The target was muconolactone delta-isomerase from Sphingomonadaceae, or possibly one domain of it: MDFMVEMEIGVPPDLDAETLADLTRRERERAVEIFEAGDFFQQVWVVPGQRSRIMICSAADAKELHETFQSLPAFPWCRFKVSPLIGQAPGAPICPVD

The starting binder was a nanobody, numbered here sequentially along its chain: DVQLVESGGGLVQAGGSLRVSCAASGRTSSLKATGWFRQAPGKEREFVAAISLSSGSTYYADSVKGRFTISRDSAKNTVYLQMNSLKPEDTAVYYCAAAPRFLEFFVPTRKLYDYWGQGTQVTVSS

The two are predicted to dock like this:
Amino acid sequence: MDFMVEMEIGVPPDLDAETLADLTRRERERAVEIFEAGDFFQQVWVVPGQRSRIMICSAADAKELHETFQSLPAFPWCRFKVSPLIGQAPGAPICPVD
Amino acid sequence: DVQLVESGGGLVQAGGSLRVSCAASGRTSSLKATGWFRQAPGKEREFVAAISLSSGSTYYADSVKGRFTISRDSAKNTVYLQMNSLKPEDTAVYYCAAAPRFLEFFVPTRKLYDYWGQGTQVTVSS
Repeated sequence: MDFMVEMEIGVPPDLDAETLADLTRRERERAVEIFEAGDFFQQVWVVPGQRSRIMICSAADAKELHETFQSLPAFPWCRFKVSPLIGQAPGAPICPVD
Repeated sequence: DVQLVESGGGLVQAGGSLRVSCAASGRTSSLKATGWFRQAPGKEREFVAAISLSSGSTYYADSVKGRFTISRDSAKNTVYLQMNSLKPEDTAVYYCAAAPRFLEFFVPTRKLYDYWGQGTQVTVSS
């Protein structure tokens, strides 16, 4: 299944630089592990002017999607908005009636 | 359906320069990025440089930044790596790689790249 995911990150504003650098390093390492293990990350965009990402993710179901995000070190400071996606047939109307 | 052919490798003295080329053929319109990796004997293949084929943005490993320059000639479907101030530790097989997707965060990651050339040897003598 494919999901459109809007992710916002809001670390505590008083987090010291060493702790933030360690969190950032661990987050990168885990993201690379996920990327190398399968096809979870399909697309990732930075949203200009925001501390957010828009992503297309592929997972077997919403449980796997949720567990994959829970494995990220920054998860406690993230908000996710998830929209499940389905394919549209070639030649279908712009406004689907189904 | 994409083929990559490297050229321009060889033997060069430390402090010298060399330019390697990567020519792409086949379904090249689907490509979003081209990059260079290298593998020294007994080491893992490591990221060197990449270029986004849509934006022209360039990316470099810290070990080569300021010494190497990646560029493209879109008319020839060719990407170049200009290597200046070469050091003996730059000795490796240099691989061209290409990706049909662009995930900026994963540009240094081998898995992003679906297509690989056979490699060209670069040897830097002291």

All structures and effects on binding described here are a model's plausible estimates, and none was measured.

The first candidate carried Phe106→Trp/Thr109→His, both in the binder's CDR3 loop. Phe106 had rested against the target's helical residues Ala31, Val32 and Phe35 and the nearby Phe41, while Thr109 touched Phe35 and Glu36. The candidate was predicted to bind worse than the starting design, which remained the template for further changes. No reliable binding arrangement emerged. Either larger ring might have crowded the helix, but their effects could not be separated.

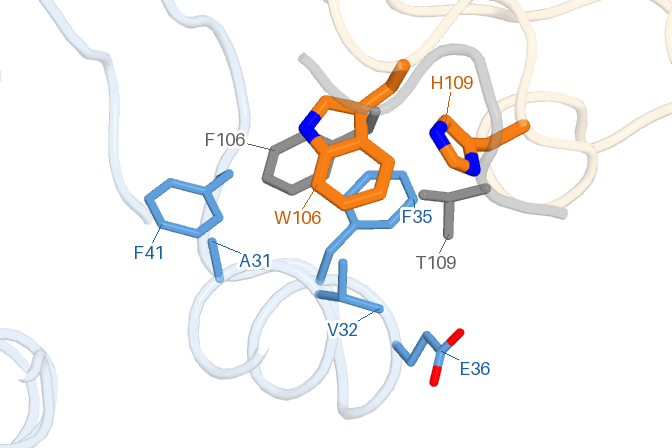
Phe106→Trp/Thr109→His beside target Ala31, Val32, Phe35, Glu36 and Phe41, with old side chains gray, new ones orange and target residues blue. Each close-up shows one of several predicted models, with close polar atoms joined by dashes; the text follows the consensus of the predictions, so the two can differ.

Lys111→Ile replaced a CDR3 lysine that lay along the target's Phe35 and Glu36 and formed a salt bridge with Asp39. This candidate was predicted to bind worse and was set aside. The model could not place it with confidence, plausibly because a short, uncharged side chain could not pair with the aspartate.

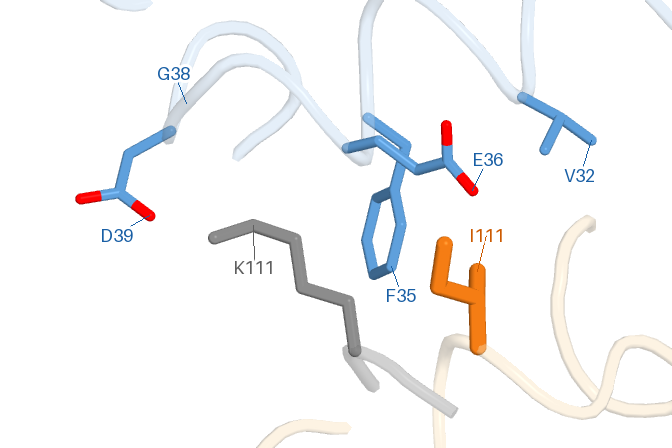
Lys111→Ile with target Phe35, Glu36 and Asp39.

Thr109→Arg lengthened the binder side chain that touched the target's Phe35 and Glu36. The result was predicted to bind better and became the template. Arginine kept those contacts, extended to Val32 and formed a salt bridge with Glu36. It probably suited this stretch of helix because its hydrocarbon stem could cover nonpolar surface while its positive tip met the acid.

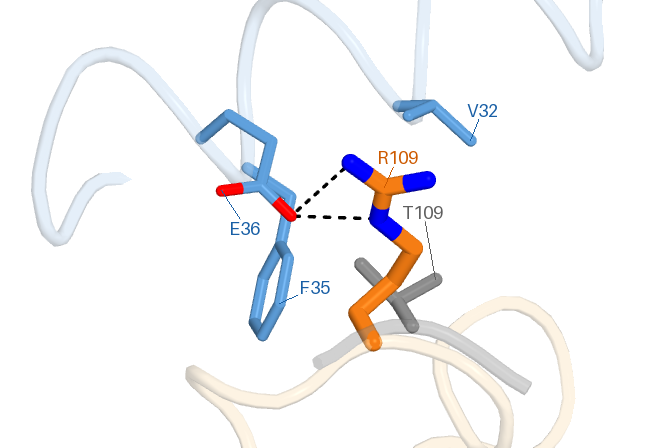
Thr109→Arg with target Val32, Phe35 and Glu36.

In Arg109→His/Lys111→Arg, that arginine was changed along with the binder's Lys111. In the new template, the lysine kept its earlier contacts and also hydrogen-bonded to the backbone of the target's Phe35, Glu36 and Gly38. The pair was predicted to bind worse and was dropped. Its position on the target was uncertain. Histidine, shorter and mostly neutral, may have served Glu36 poorly, or arginine's broad tip may not have fitted where lysine's compact amine had.

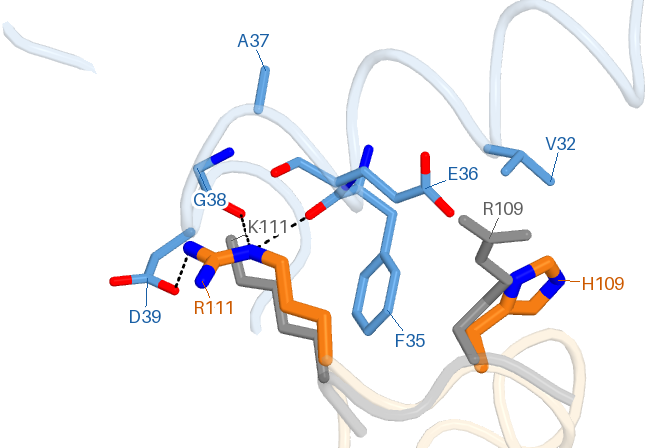
Arg109→His/Lys111→Arg with target Val32, Phe35, Glu36, Gly38 and Asp39.

Leu112→Phe put an aromatic ring at a CDR3 position that leaned on the target's Phe35. Predicted binding was worse, so leucine stayed. The new ring still touched Phe35, but the binder's Leu103 no longer did, suggesting that the added bulk had shifted the loop without finding new partners.

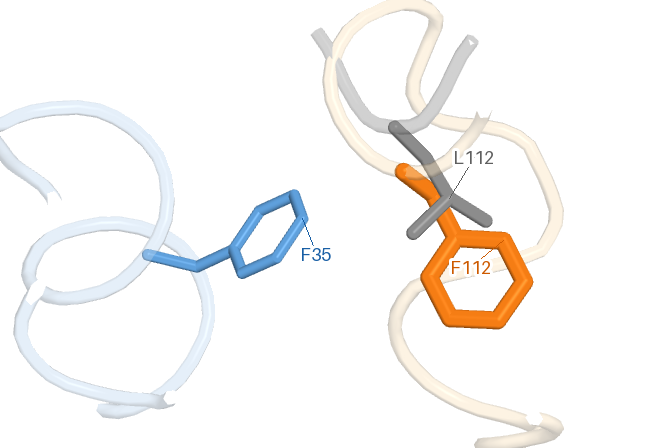
Leu112→Phe with target Phe35.

The next candidate combined Phe105→Tyr/Arg109→Ile. In the template, CDR3 residue Phe105 only grazed the target's Arg28, while Arg109 spanned Val32, Phe35 and Glu36. It was predicted to bind about as well as the template, which was retained. Tyrosine settled against Arg28, isoleucine kept the helix contacts without the salt bridge, and the binder's Arg101 gained contact with Phe35. Gains may have offset a loss, or covering the helix may have mattered more than charge at position 109.

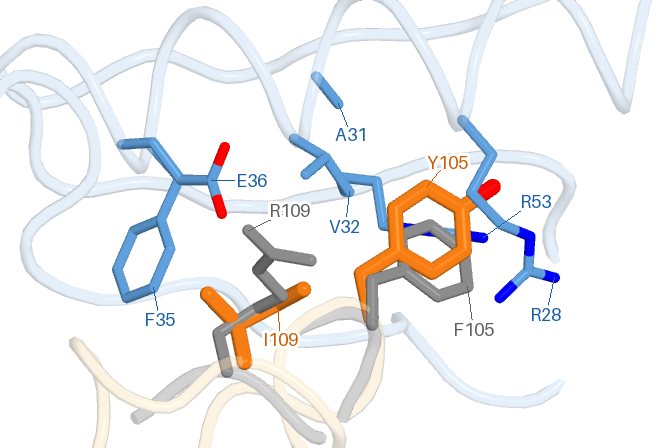
Phe105→Tyr/Arg109→Ile with target Arg28, Val32, Phe35 and Glu36.

Lys111→Phe/Leu112→Arg altered adjacent binder residues: the lysine bonded to the target's Asp39 and nearby backbone, and the leucine against Phe35. This candidate was predicted to bind far worse and was not kept. No dependable complex was obtained. Moving the positive charge along by one position presumably satisfied neither site, leaving a ring beside polar groups and a charge beside a hydrophobic ring.

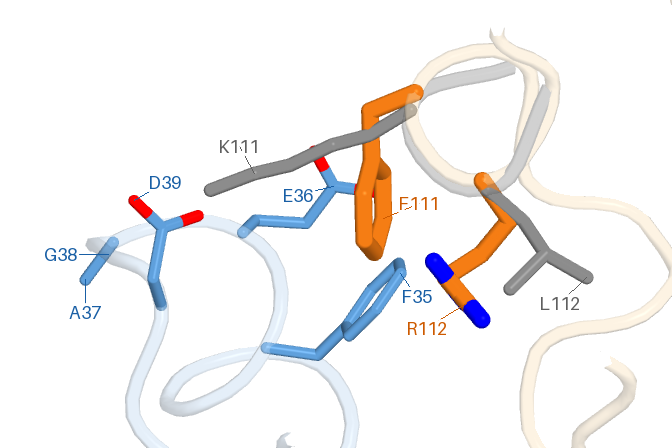
Lys111→Phe/Leu112→Arg laid onto the template's pose, with target Phe35, Glu36, Gly38 and Asp39.

With Leu103→Tyr/Leu112→Ile, two CDR3 leucines were replaced. Leu103 had nestled among the target's Phe35, Phe41 and the strand residues Gln43 and Val44, and Leu112 touched Phe35. The prediction was for much worse binding, and the template stood. The model settled on no clear arrangement. Tyrosine may have been too large for its site, or isoleucine's earlier branching may have spoiled the fit against Phe35.

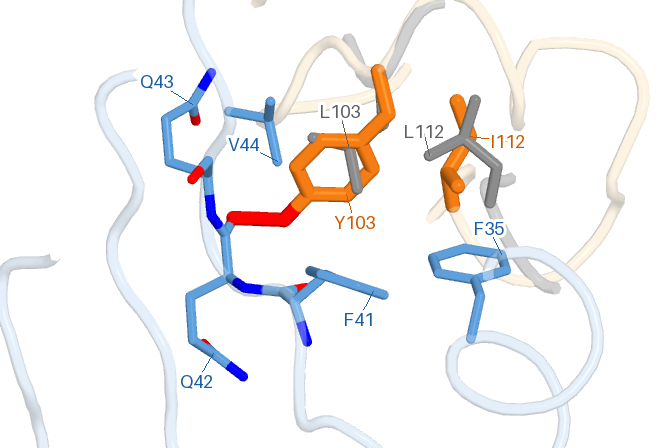
Leu103→Tyr/Leu112→Ile with target Phe35, Phe41, Gln43 and Val44.

Lys111→Tyr offered a ring and a hydroxyl in place of the binder amine that engaged the target's Asp39 and the backbone of Phe35, Glu36 and Gly38. It was predicted to bind far worse and was discarded. The candidate could not be positioned reliably. A neutral hydroxyl was probably a poor substitute for a charged amine able to donate hydrogen bonds in several directions.

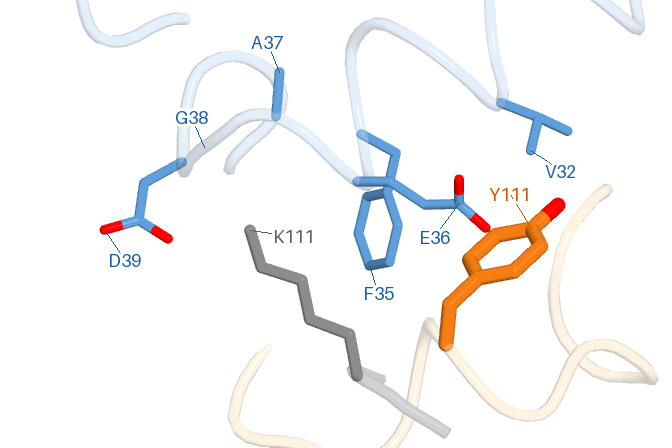
Lys111→Tyr with target Phe35, Glu36, Gly38 and Asp39.

Phe106→Trp was then made alone, enlarging the binder ring that sat against the target's Ala31, Val32, Phe35 and Phe41. The candidate was predicted to bind much worse, so phenylalanine remained. Once more no trustworthy complex emerged, this time with tryptophan solely responsible. The hydrophobic site seemed to have room for a phenyl ring but not for an indole.

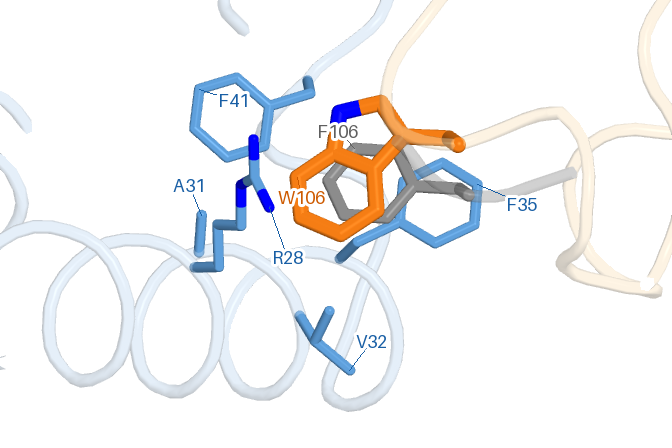
Phe106→Trp with target Ala31, Val32, Phe35 and Phe41.

Leu103→Ile/Phe105→Pro changed the binder leucine lying among the target's Phe35, Phe41, Gln43 and Val44, together with the phenylalanine that brushed Arg28. This candidate was predicted to bind far better and took over as the template. Isoleucine touched only Gln43 and Val44, and proline lay lightly against Arg28 and Val32, but the binder's Glu104, between them, gained a salt bridge with Arg28. Proline and the β-branched isoleucine both restrict the backbone and may have held the loop in a favorable shape, although neither could be credited alone.

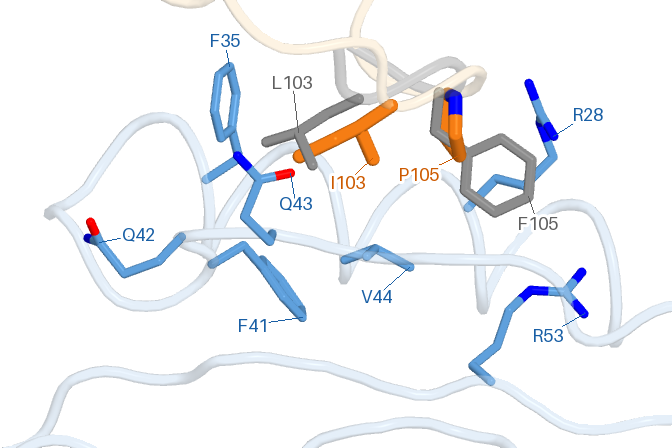
Leu103→Ile/Phe105→Pro with target Arg28, Phe35, Phe41, Gln43 and Val44.

Ala33→Leu/Arg109→Ser paired a CDR1 position that had no consistent target contact with the arginine lying across the target's Val32, Phe35 and Glu36. Binding was predicted to be far worse, and neither change was adopted. Leu33 stayed clear of the target. Serine touched Phe35 and Glu36, but lost Val32 and exchanged the salt bridge for a hydrogen bond. The binder also lost the Glu104 bridge to Arg28 and a hydrogen bond from Arg101 to the backbone of Phe41, so one or both changes probably disturbed the wider loop.

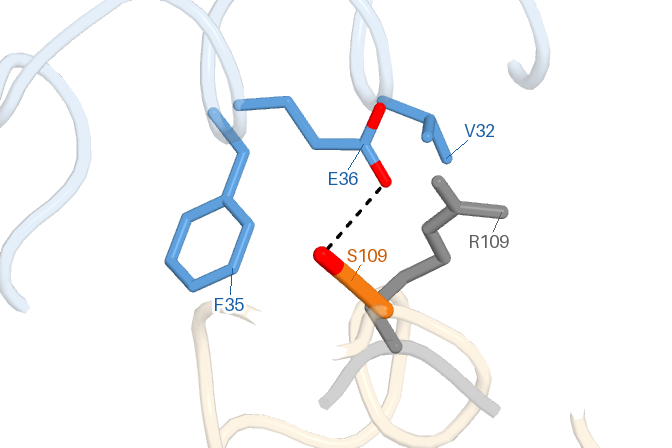
Arg109→Ser with target Val32, Phe35 and Glu36.

Ser52→Asn/Pro100→Lys involved binder residues in CDR2 and CDR3, respectively, neither of which touched the target consistently. The candidate was predicted to bind better, and both changes passed into the template. The new residues made no lasting contact either, so the contacts did not explain the gain. An indirect effect on loop shape was possible.

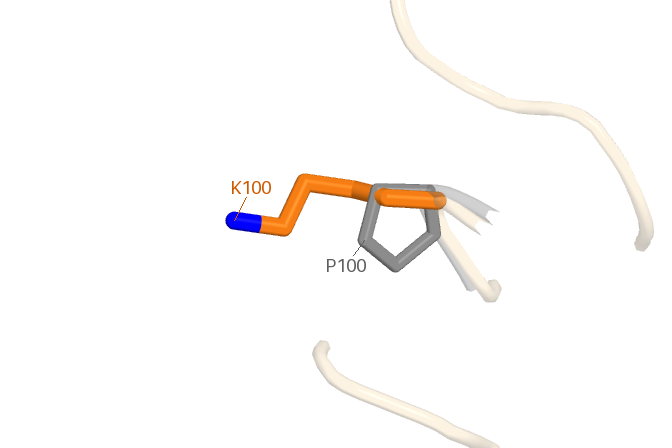
Pro100→Lys, with no target residue near enough to be drawn.

In Arg109→Ser/Leu112→Phe, the binder gave up the arginine that reached the target's Val32, Phe35 and Glu36, and the leucine beside Phe35. The model predicted far worse binding, leaving the template unchanged. Serine again hydrogen-bonded to Glu36 and fell short of Val32, while phenylalanine merely kept the Phe35 contact. Because the ring had already been unfavorable alone, serine's share was uncertain, though lost coverage of the helix probably contributed.

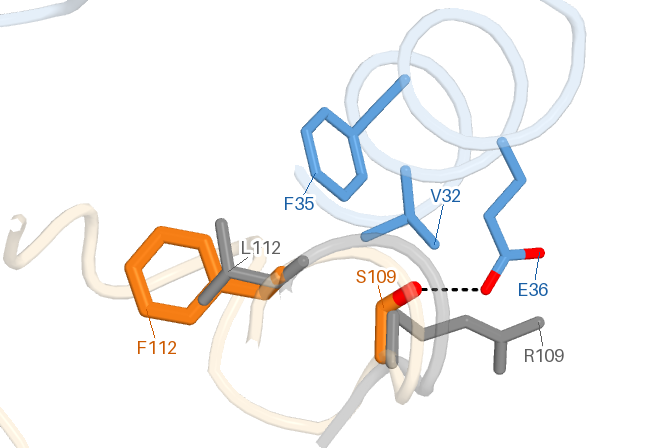
Arg109→Ser/Leu112→Phe with target Val32, Phe35 and Glu36.

Lys111→Tyr was repeated on the current template, where the binder's lysine still engaged the target's Asp39 and the neighboring backbone. Here too the candidate was predicted to bind far worse and was rejected. Its placement was again unresolved, suggesting that improvements elsewhere had not relieved the dependence on this amine.

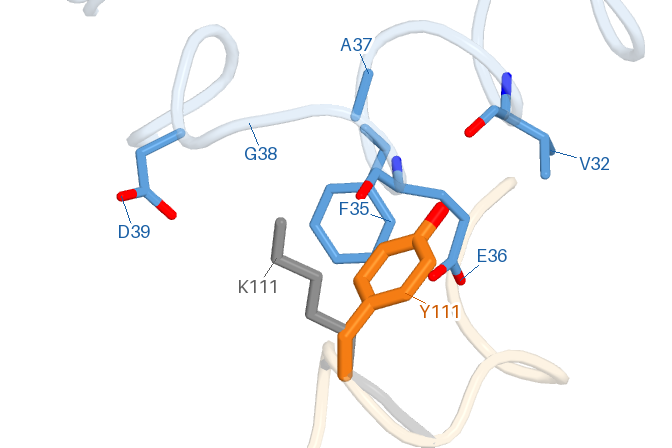
Lys111→Tyr laid onto the template's pose, with target Phe35, Glu36, Gly38 and Asp39.

Ile103→Gly removed the binder side chain resting on the target's Gln43 and Val44. The candidate was predicted to bind much worse, and isoleucine was kept. Glycine made no persistent contact. The binder's Arg101 came to lie against Phe35 and Gln42 but lost its hydrogen bond to the Gln42 backbone, while the backbone of its Phe102 bonded to Gln43. These adjustments apparently could not offset the missing side chain and a more flexible loop.

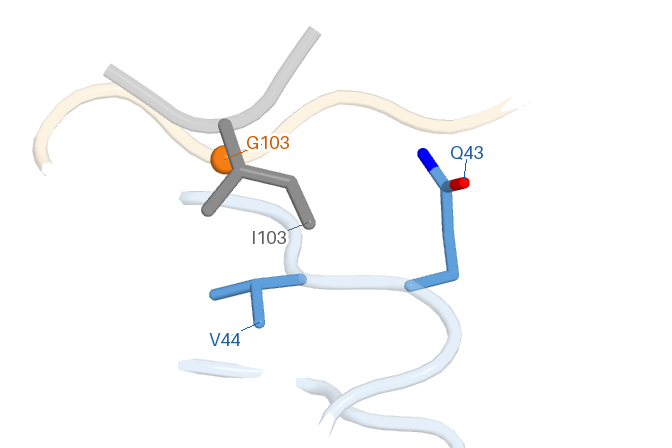
Ile103→Gly with target Gln43 and Val44.

Leu112→Lys introduced a charge where the binder's leucine met the target's Phe35. It was predicted to bind far worse and was not carried forward. No convincing complex was found. Lysine probably lacked the compact hydrophobic shape that fitted against the ring, and its charge would have been costly to bury.

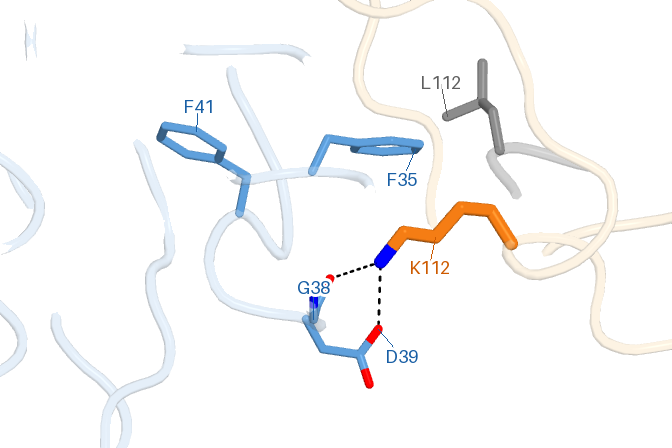
Leu112→Lys with target Phe35, Gly38, Asp39 and Phe41.

The best design overall carried Ser52→Asn/Pro100→Lys/Leu103→Ile/Phe105→Pro/Thr109→Arg. It was predicted to bind far better than the starting nanobody, with a confidently modelled interface.

Its sequence was: DVQLVESGGGLVQAGGSLRVSCAASGRTSSLKATGWFRQAPGKEREFVAAINLSSGSTYYADSVKGRFTISRDSAKNTVYLQMNSLKPEDTAVYYCAAAKRFIEPFVPRRKLYDYWGQGTQVTVSS

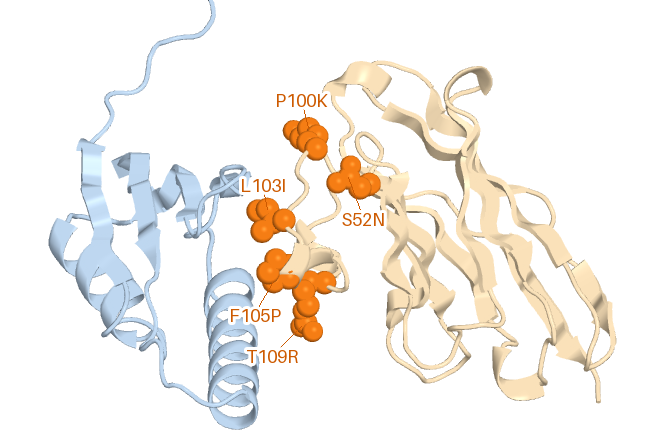
The whole final complex, with the target pale blue, the binder pale orange and side chains differing from the start shown as orange spheres.

Taken together, the predictions favored a CDR3 that surrounded the target's Phe35 with closely fitted side chains and paired with the charges around it. The binder's Phe106 supplied a ring of suitable size for the patch formed by Ala31, Val32, Phe35 and Phe41, and Leu112 supplied a medium aliphatic partner for Phe35. Lys111, whose amine engaged Asp39 and the nearby backbone, was replaced in no candidate without a predicted loss. Position 109 appeared to want a side chain reaching Val32, with arginine also pairing with Glu36, although isoleucine was tolerated alongside Tyr105.

At the other end of the site, the predictions favored Ile103 against the target's Gln43 and Val44, in combination with Pro105. In that setting the binder's Glu104 paired with Arg28, and its Arg101 bonded to the backbone of Phe41 and Gln42. Asn52 and Lys100 helped as a pair, for reasons that remained unclear. The clearest changes to avoid were tryptophan at 106, an uncharged side chain at 111, phenylalanine or lysine at 112, and glycine at 103. Histidine or serine at 109 and tyrosine at 103 were also suspect, but had been tried only in combination with other changes.